# Reading a minibinder's interface with an armadillo repeat protein

The starting design is a 71-residue minibinder that lays two helices against a eukaryotic armadillo repeat-containing protein, or possibly a single domain of it.

Target: MTSAKVVLQVFENYQKSRVGFVQTVAELATKPQNIEALQSAGVMQLLRPLLLDNVPSIQQSAAIALGRLANYNDDLAEAVVNNEILPQLVYSLRHAYHFS

Starting design: NKEDKIKLIEKLLEKIEKYFKEVEELEEEIEEADDEEEIEKKRRKRRRAAIKVIKLAIRIFELLMELEEEQ

This is the structural model for those sequences.
Amino acid sequence: MTSAKVVLQVFENYQKSRVGFVQTVAELATKPQNIEALQSAGVMQLLRPLLLDNVPSIQQSAAIALGRLANYNDDLAEAVVNNEILPQLVYSLRHAYHFS
Amino acid sequence: NKEDKIKLIEKLLEKIEKYFKEVEELEEEIEEADDEEEIEKKRRKRRRAAIKVIKLAIRIFELLMELEEEQ
């Protein structure tokens, strides 16, 4: 087996984990009992770079998760504003549209 | 059709830029304000505008993904 085949397998595993992460966070964010734990785990900082992901479904899932957190209470909405998430989101959209 | 989706995306991009600019303007106003009641009012407006930015972004990403599926 070549090293290229091993690298491709590792990349596929990484991609599956990334998808699972954003889907899991977005699902957990639908339930009030999970919100404090998500905030304490720092998921906003973890979601922020996924707004620049090269896979549009991951970008959308990250945006959905952030939206659910921000819409849940004033503290989380304030955290979204204060953590440079909106500039990243708008940049990601401009870039995705420009190259689509 | 594809051209209709592109026009919709462009219209939504104009809206997201408007609300994002509102967020930035409110941030500056909050930094300059001295009155606590005025500051809290502007923070509420900023949070509401931020949520509009996110909801528009979700819609735009959805449309972009639909365009790629049609190719």

All structures and binding outcomes here are predictions, with no affinity measurements behind them.

The binder's second helix supplies most of the interface. Its Arg43, Arg46 and Arg47 pair with target Glu78, and Arg47 also with Asp74. Its Ile54, Ala57, Ile58 and Phe61 cover a largely nonpolar surface that includes target Ala63, Leu89 and Leu93. The first helix adds contacts with target Leu86, Val90, Arg94 and Tyr97.

Each round makes one or more replacements in the binder and is compared with the parent, the best design so far.

## The nonpolar face and its borders

Q: What happens with Ile58Pro, Phe61Glu and Glu62Lys, all in the second helix?

A: The design is predicted to bind worse. Pro58 still meets target Ala63 and Ile64, but Glu61 loses the ring's contact with target Leu93, and Lys62 only grazes target Gln60, as glutamate did. A proline within a helix and a charge beside a leucine are both plausible costs. The parent stays.

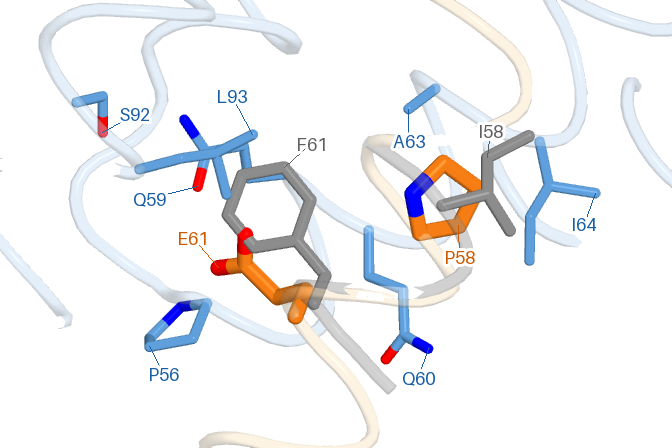
Phe61Glu and Ile58Pro near target Gln60, Ala63, Ile64 and Leu93, with old side chains gray, new ones orange and target residues blue. Throughout, dashed lines are the polar contacts of just the one model drawn; the discussion ignores those that don't recur across predictions.

Q: How do Glu17Ala, Arg43Ala and Met65Phe fare across the two helices?

A: Predicted binding is much weaker. The alanines remove salt bridges to target Arg94 and Glu78, while Phe65 gives up methionine's fit against target Pro56, Ser57 and Gln60. The blame cannot be apportioned.

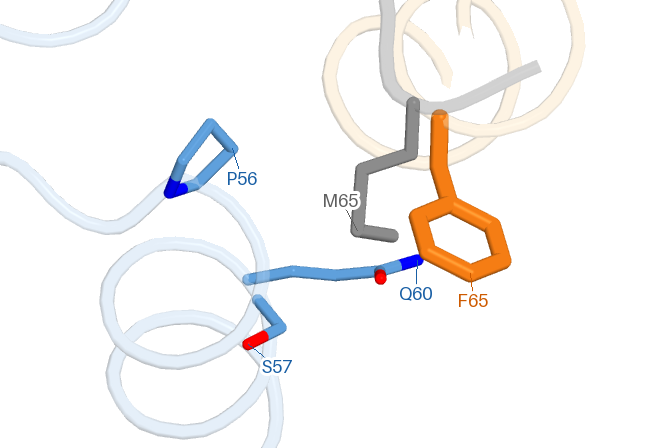
Met65Phe beside target Pro56, Ser57 and Gln60.

Q: What about Ile54Asn alone, midway along the second helix?

A: It is predicted to be highly damaging. Isoleucine nestles against target Gly67, Leu86 and Leu89, whereas asparagine only skims the site. An amide probably sheds water here without finding hydrogen-bond partners in return.

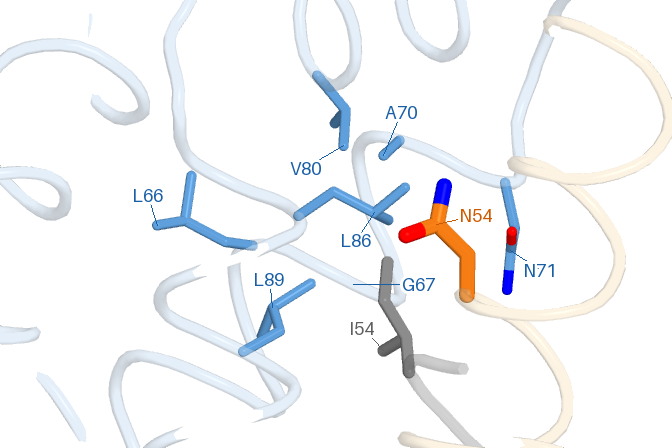
Ile54Asn among target Gly67, Ala70, Leu86 and Leu89.

Q: What follows from the combination of Val23Ala, Ile51Ser and Ala57Ser?

A: It is computed to be unfavorable. Ala23 draws back from target Leu86, Ser51 remains peripheral, and Ser57 sets a hydroxyl against target Leu89 and Leu93. Reduced nonpolar burial may outweigh a new hydrogen bond from binder Arg46 to target Asn82.

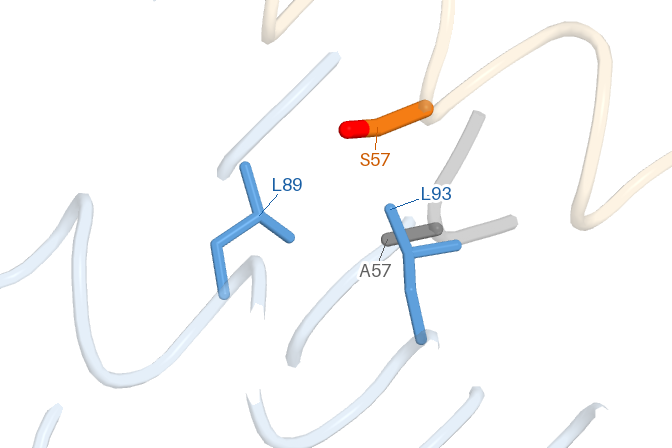
Ala57Ser next to target Leu89 and Leu93.

## Around the target's Tyr97 and acidic patch

Q: Does Glu10Asp, in the first helix, make a difference?

A: It is predicted to be tolerated. The shorter acid keeps the hydrogen bond to target Tyr97. With no advantage, the starting design remains the parent.

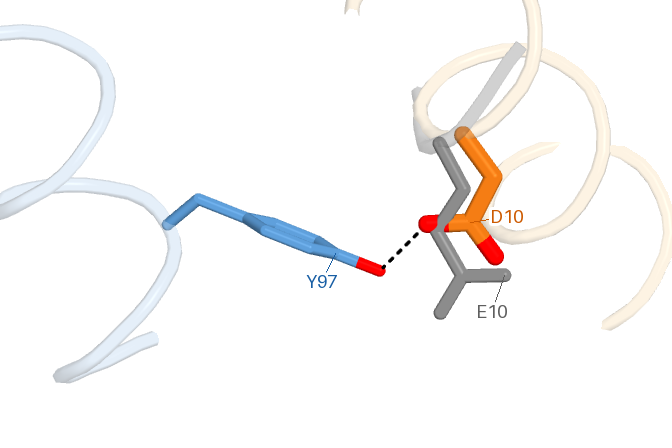
Glu10Asp beside target Tyr97.

Q: How does the second helix take Arg46Asn?

A: The design is predicted to bind far worse. Arginine forms a salt bridge with target Glu78 and leans on Val81; asparagine loses the bridge and hardly reaches the valine. Lost charge, shorter reach and asparagine's low helix propensity are all candidate causes.

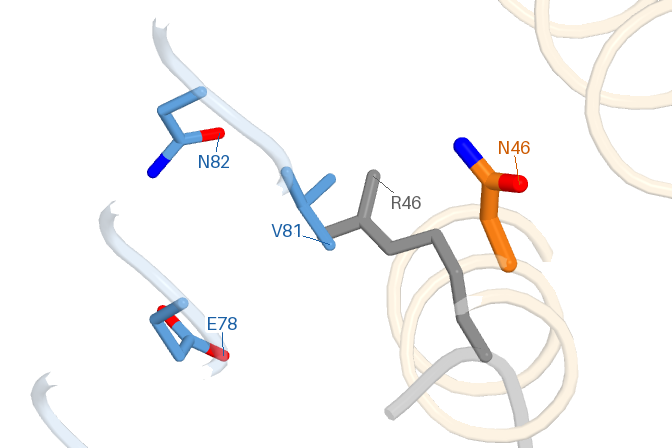
Arg46Asn near target Glu78, Val81 and Asn82.

Q: And one position along, with Arg47Asn?

A: This replacement is predicted to weaken binding. Asn47 retains contact with target Ala77 and hydrogen-bonds to Glu78, but the salt bridges to Asp74 and Glu78 disappear. A neutral amide seems only a partial substitute against this acidic pair.

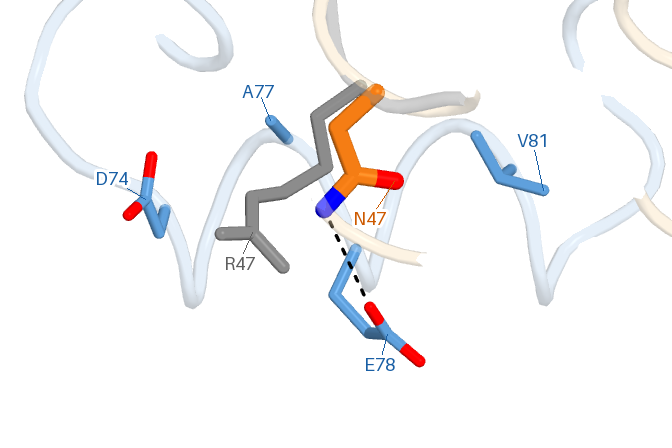
Arg47Asn facing target Asp74, Ala77 and Glu78.

Q: Back in the first helix, what does Glu10Ser do?

A: Predicted binding is essentially unchanged, and the parent stays. Serine loses the hydrogen bond to target Tyr97, and binder Leu64 slips away from target Ala96 and Tyr97. These contacts at the edge appear dispensable.

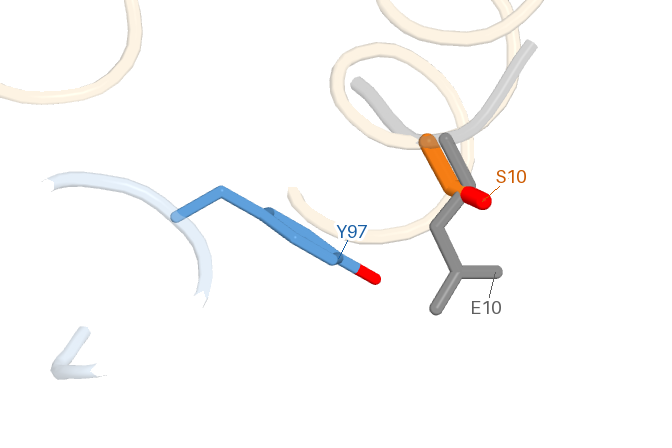
Glu10Ser near target Tyr97.

Q: What comes of Arg47Tyr, Phe61Leu and Met65Leu together?

A: They are computed to be strongly unfavorable. Tyr47 hydrogen-bonds to target Asp74 but cannot form arginine's salt bridges. Both leucines shift toward target Ile64, and binder Arg46 loses target Glu78 and Val81. The binder appears to have settled differently, so no single replacement can be blamed.

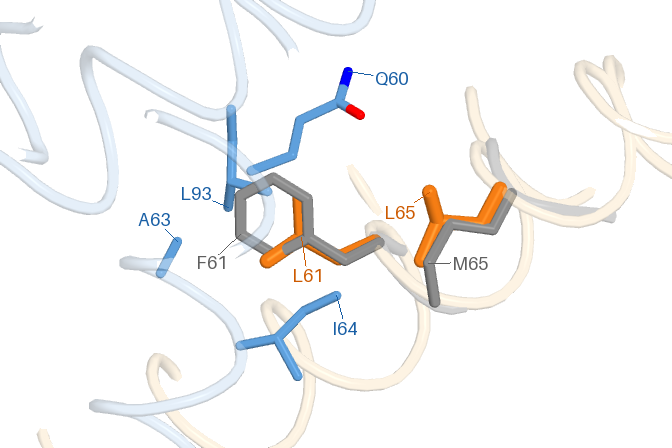
Phe61Leu and Met65Leu near target Gln60, Ala63, Ile64 and Leu93, with the old binder laid onto the new pose.

## From the target's Asn71 to its Leu93

Q: What is the effect of Ile51Lys, on the flank of the second helix?

A: It is predicted to strengthen binding. Isoleucine only brushes target Ala70 and Asn71, while lysine rests against Asn71, and binder Ile58 gains contact with target Gln60. A long chain with a charged tip may suit this polar rim better than a branched hydrocarbon. This design becomes the parent.

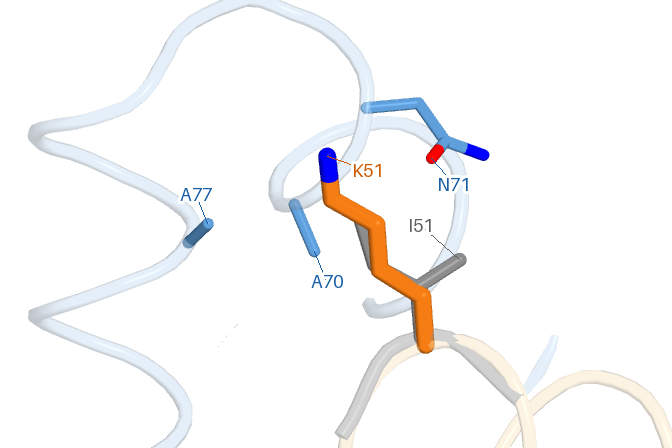
Ile51Lys beside target Ala70, Asn71 and Ala77.

Q: How does Leu64Arg fare, toward the end of that helix?

A: The design is predicted to bind about as well as the parent, which stays. Arginine trades leucine's contacts with target Ala96 and Tyr97 for a hydrogen bond to the Leu93 backbone. Binder Ile9 and Glu10 also release target Tyr97, again suggesting an adaptable edge.

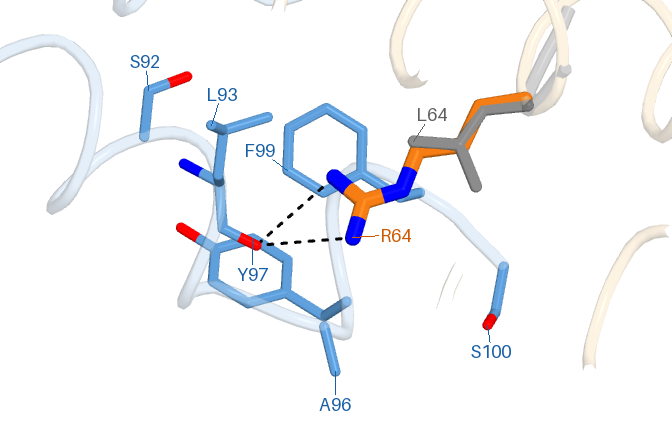
Leu64Arg near target Leu93, Ala96 and Tyr97.

Q: What happens when Phe61Lys exchanges a ring for a charged chain?

A: It is computed to be neutral and is not retained. Lysine still lies against target Gln60 and Leu93 and adds hydrogen bonds to Gln59 and Ser92. Its hydrocarbon stem may stand in for the ring while its tip finds polar partners.

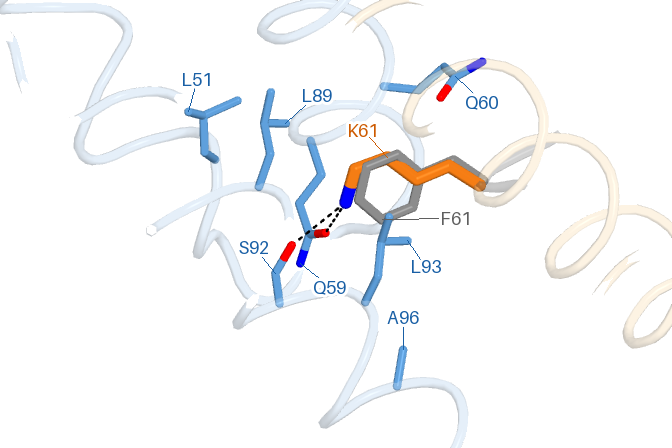
Phe61Lys among target Gln59, Gln60, Ser92 and Leu93.

Q: And Phe61Leu, this time by itself?

A: Predicted binding holds steady, leaving the parent in place. Leucine keeps target Gln59, Gln60 and Leu93 and also reaches Pro56. An aromatic ring seems unnecessary, and this replacement alone is unlikely to explain the earlier result with Arg47Tyr and Met65Leu.

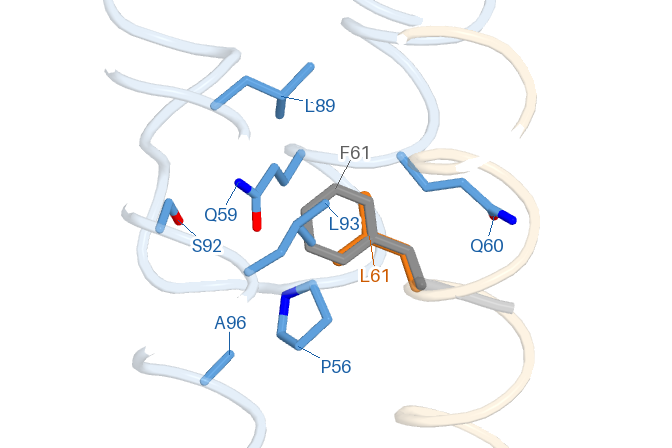
Phe61Leu beside target Pro56, Gln59, Gln60 and Leu93.

Q: What do Phe20Met, Val53Leu and Leu64Pro do across both helices?

A: The set is predicted to weaken binding sharply. Met20 preserves the contacts with target Leu86, Pro87 and Val90, but Leu53 moves from target Leu86 to Val90, and Pro64 has no lasting partner. Since arginine is tolerated at 64, helix distortion by proline is a likelier suspect than the loss of leucine, though neither is isolated here.

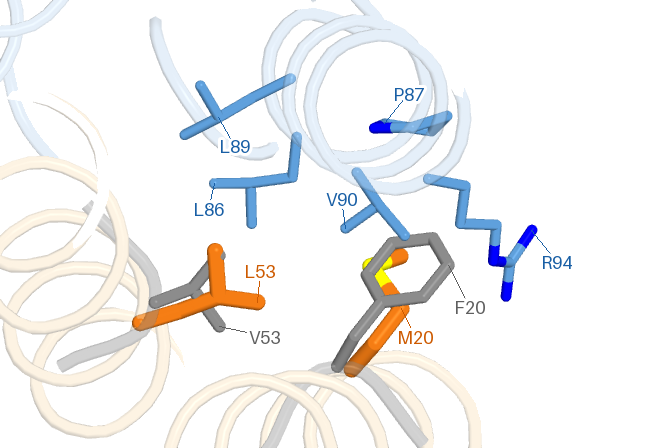
Phe20Met and Val53Leu near target Leu86, Pro87 and Val90.

## Along the binder's second helix

Q: How do Ile54Leu, Glu62Thr and Met65Val turn out?

A: Together they are predicted to be advantageous. Leu54 keeps target Gly67 and Leu89 while exchanging Leu86 for Leu66. Thr62 hydrogen-bonds to target Gln60, which glutamate scarcely reached, and Val65 preserves methionine's contacts. Binder Phe61 also gains target Ala63, and binder Glu68 meets target Pro56. The helix may sit more snugly, but the credit is shared. All three replacements pass into the new parent.

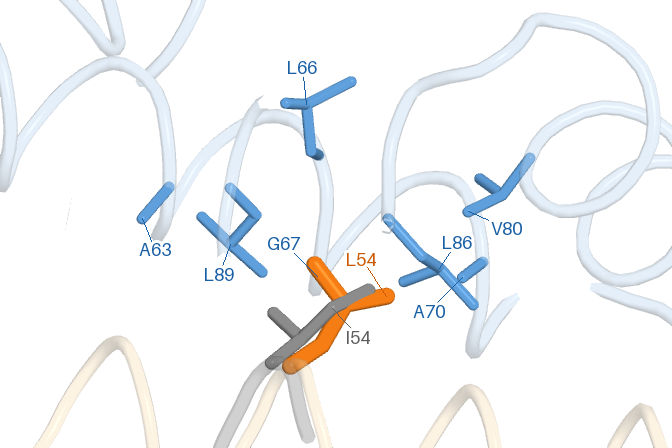
Ile54Leu among target Leu66, Gly67, Leu86 and Leu89.

Q: What results from Ala50Glu, Ile58Val and Glu68Asp?

A: Predicted binding is far weaker. Glu50 pushes a charge against target Val81 and Leu86, while binder Phe20 and Val23 lose that leucine. Val58 leaves target Ala63 and Ile64 for Gly67, and Asp68 loses target Pro56. Disrupted nonpolar packing probably outweighs a new salt bridge between binder Lys51 and target Glu78.

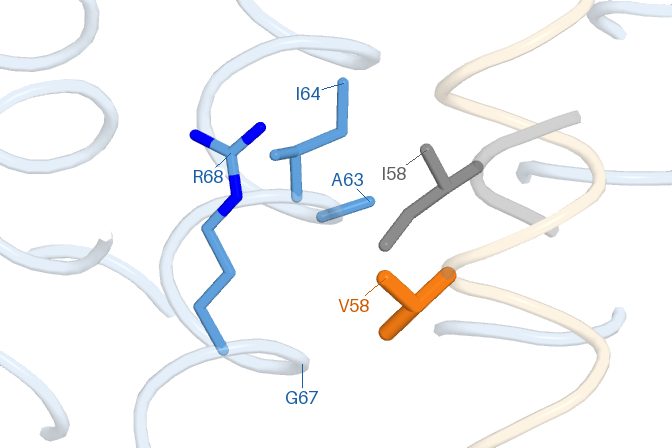
Ile58Val near target Ala63, Ile64 and Gly67.

Q: Does the added hydroxyl of Phe61Tyr matter?

A: The replacement is predicted to be tolerated, without displacing the parent. Tyrosine keeps the ring's contacts, hydrogen-bonds to target Ser92 and reaches target Leu89, which binder Leu54 loses. The gains and loss may simply cancel.

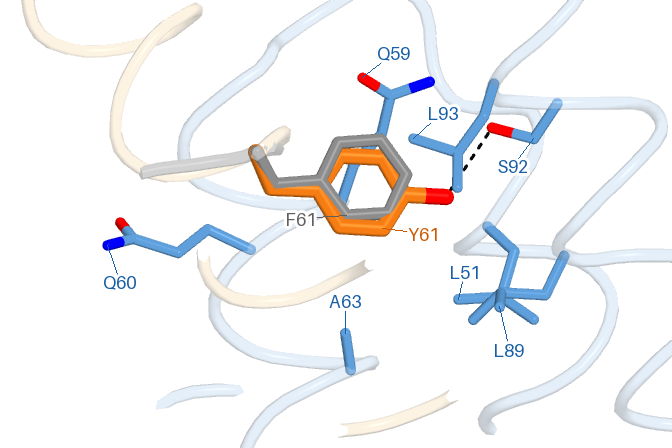
Phe61Tyr among target Gln59, Leu89, Ser92 and Leu93.

Q: What does Arg46Gln do in this parent?

A: Predicted binding is about the same, so arginine stays. Glutamine loses the salt bridge to target Glu78 but still leans on Val81. Asparagine kept neither, so reach or helix propensity may matter more than charge, although the two were tried in different parents.

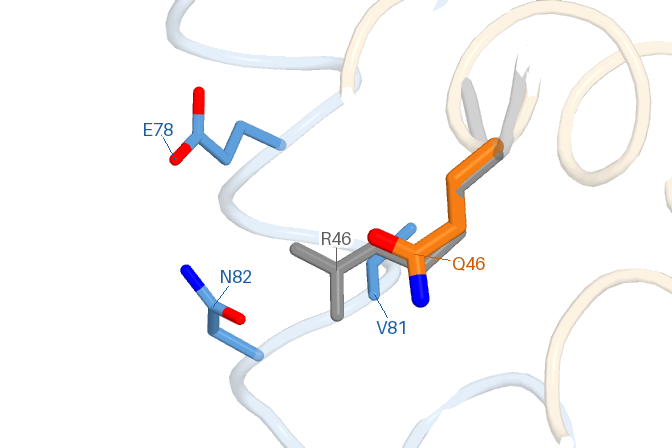
Arg46Gln near target Glu78, Val81 and Asn82.

## The interface as a whole

The best design carries Ile51Lys, Ile54Leu, Glu62Thr and Met65Val. It is predicted to bind far better than the starting design, and its interface is modelled with confidence.

Best design: NKEDKIKLIEKLLEKIEKYFKEVEELEEEIEEADDEEEIEKKRRKRRRAAKKVLKLAIRIFTLLVELEEEQ

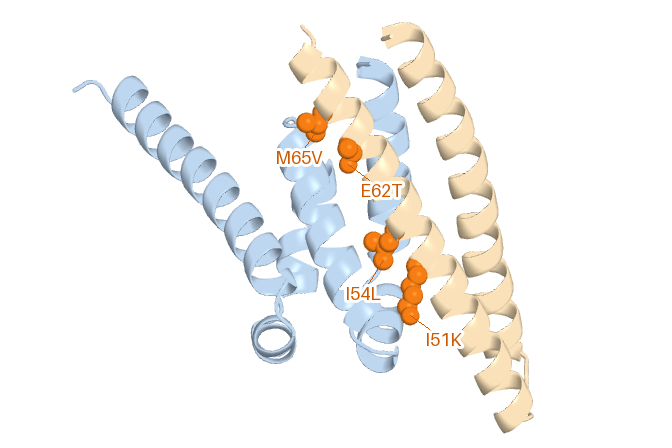
The whole final complex, with the target pale blue, the binder pale orange and side chains that differ from the start as orange spheres.

The predictions favor a nonpolar center, with leucine or isoleucine at binder position 54 against target Gly67 and Leu89. Binder Phe20, Val23, Val53, Ala57 and Ile58 complete that face, though they are only ever replaced in groups. Position 61 accepts phenylalanine, tyrosine, leucine or lysine, each able to reach target Leu93.

At the target's acidic patch, the predictions favor arginine at binder position 47 and a long side chain, arginine or glutamine, at 46. Lysine is preferred at 51, although its contact with target Asn71 is not a steady feature of the final model. Thr62 and Val65 suit the region around target Gln60 as part of a set with Leu54. Binder positions 10 and 64, near target Tyr97, allow more freedom.

The clearest thing to avoid is asparagine at binder position 46, 47 or 54. Combined replacements also argue, less directly, against prolines in the second helix, acids facing the target's leucines, and removing several salt bridges at once.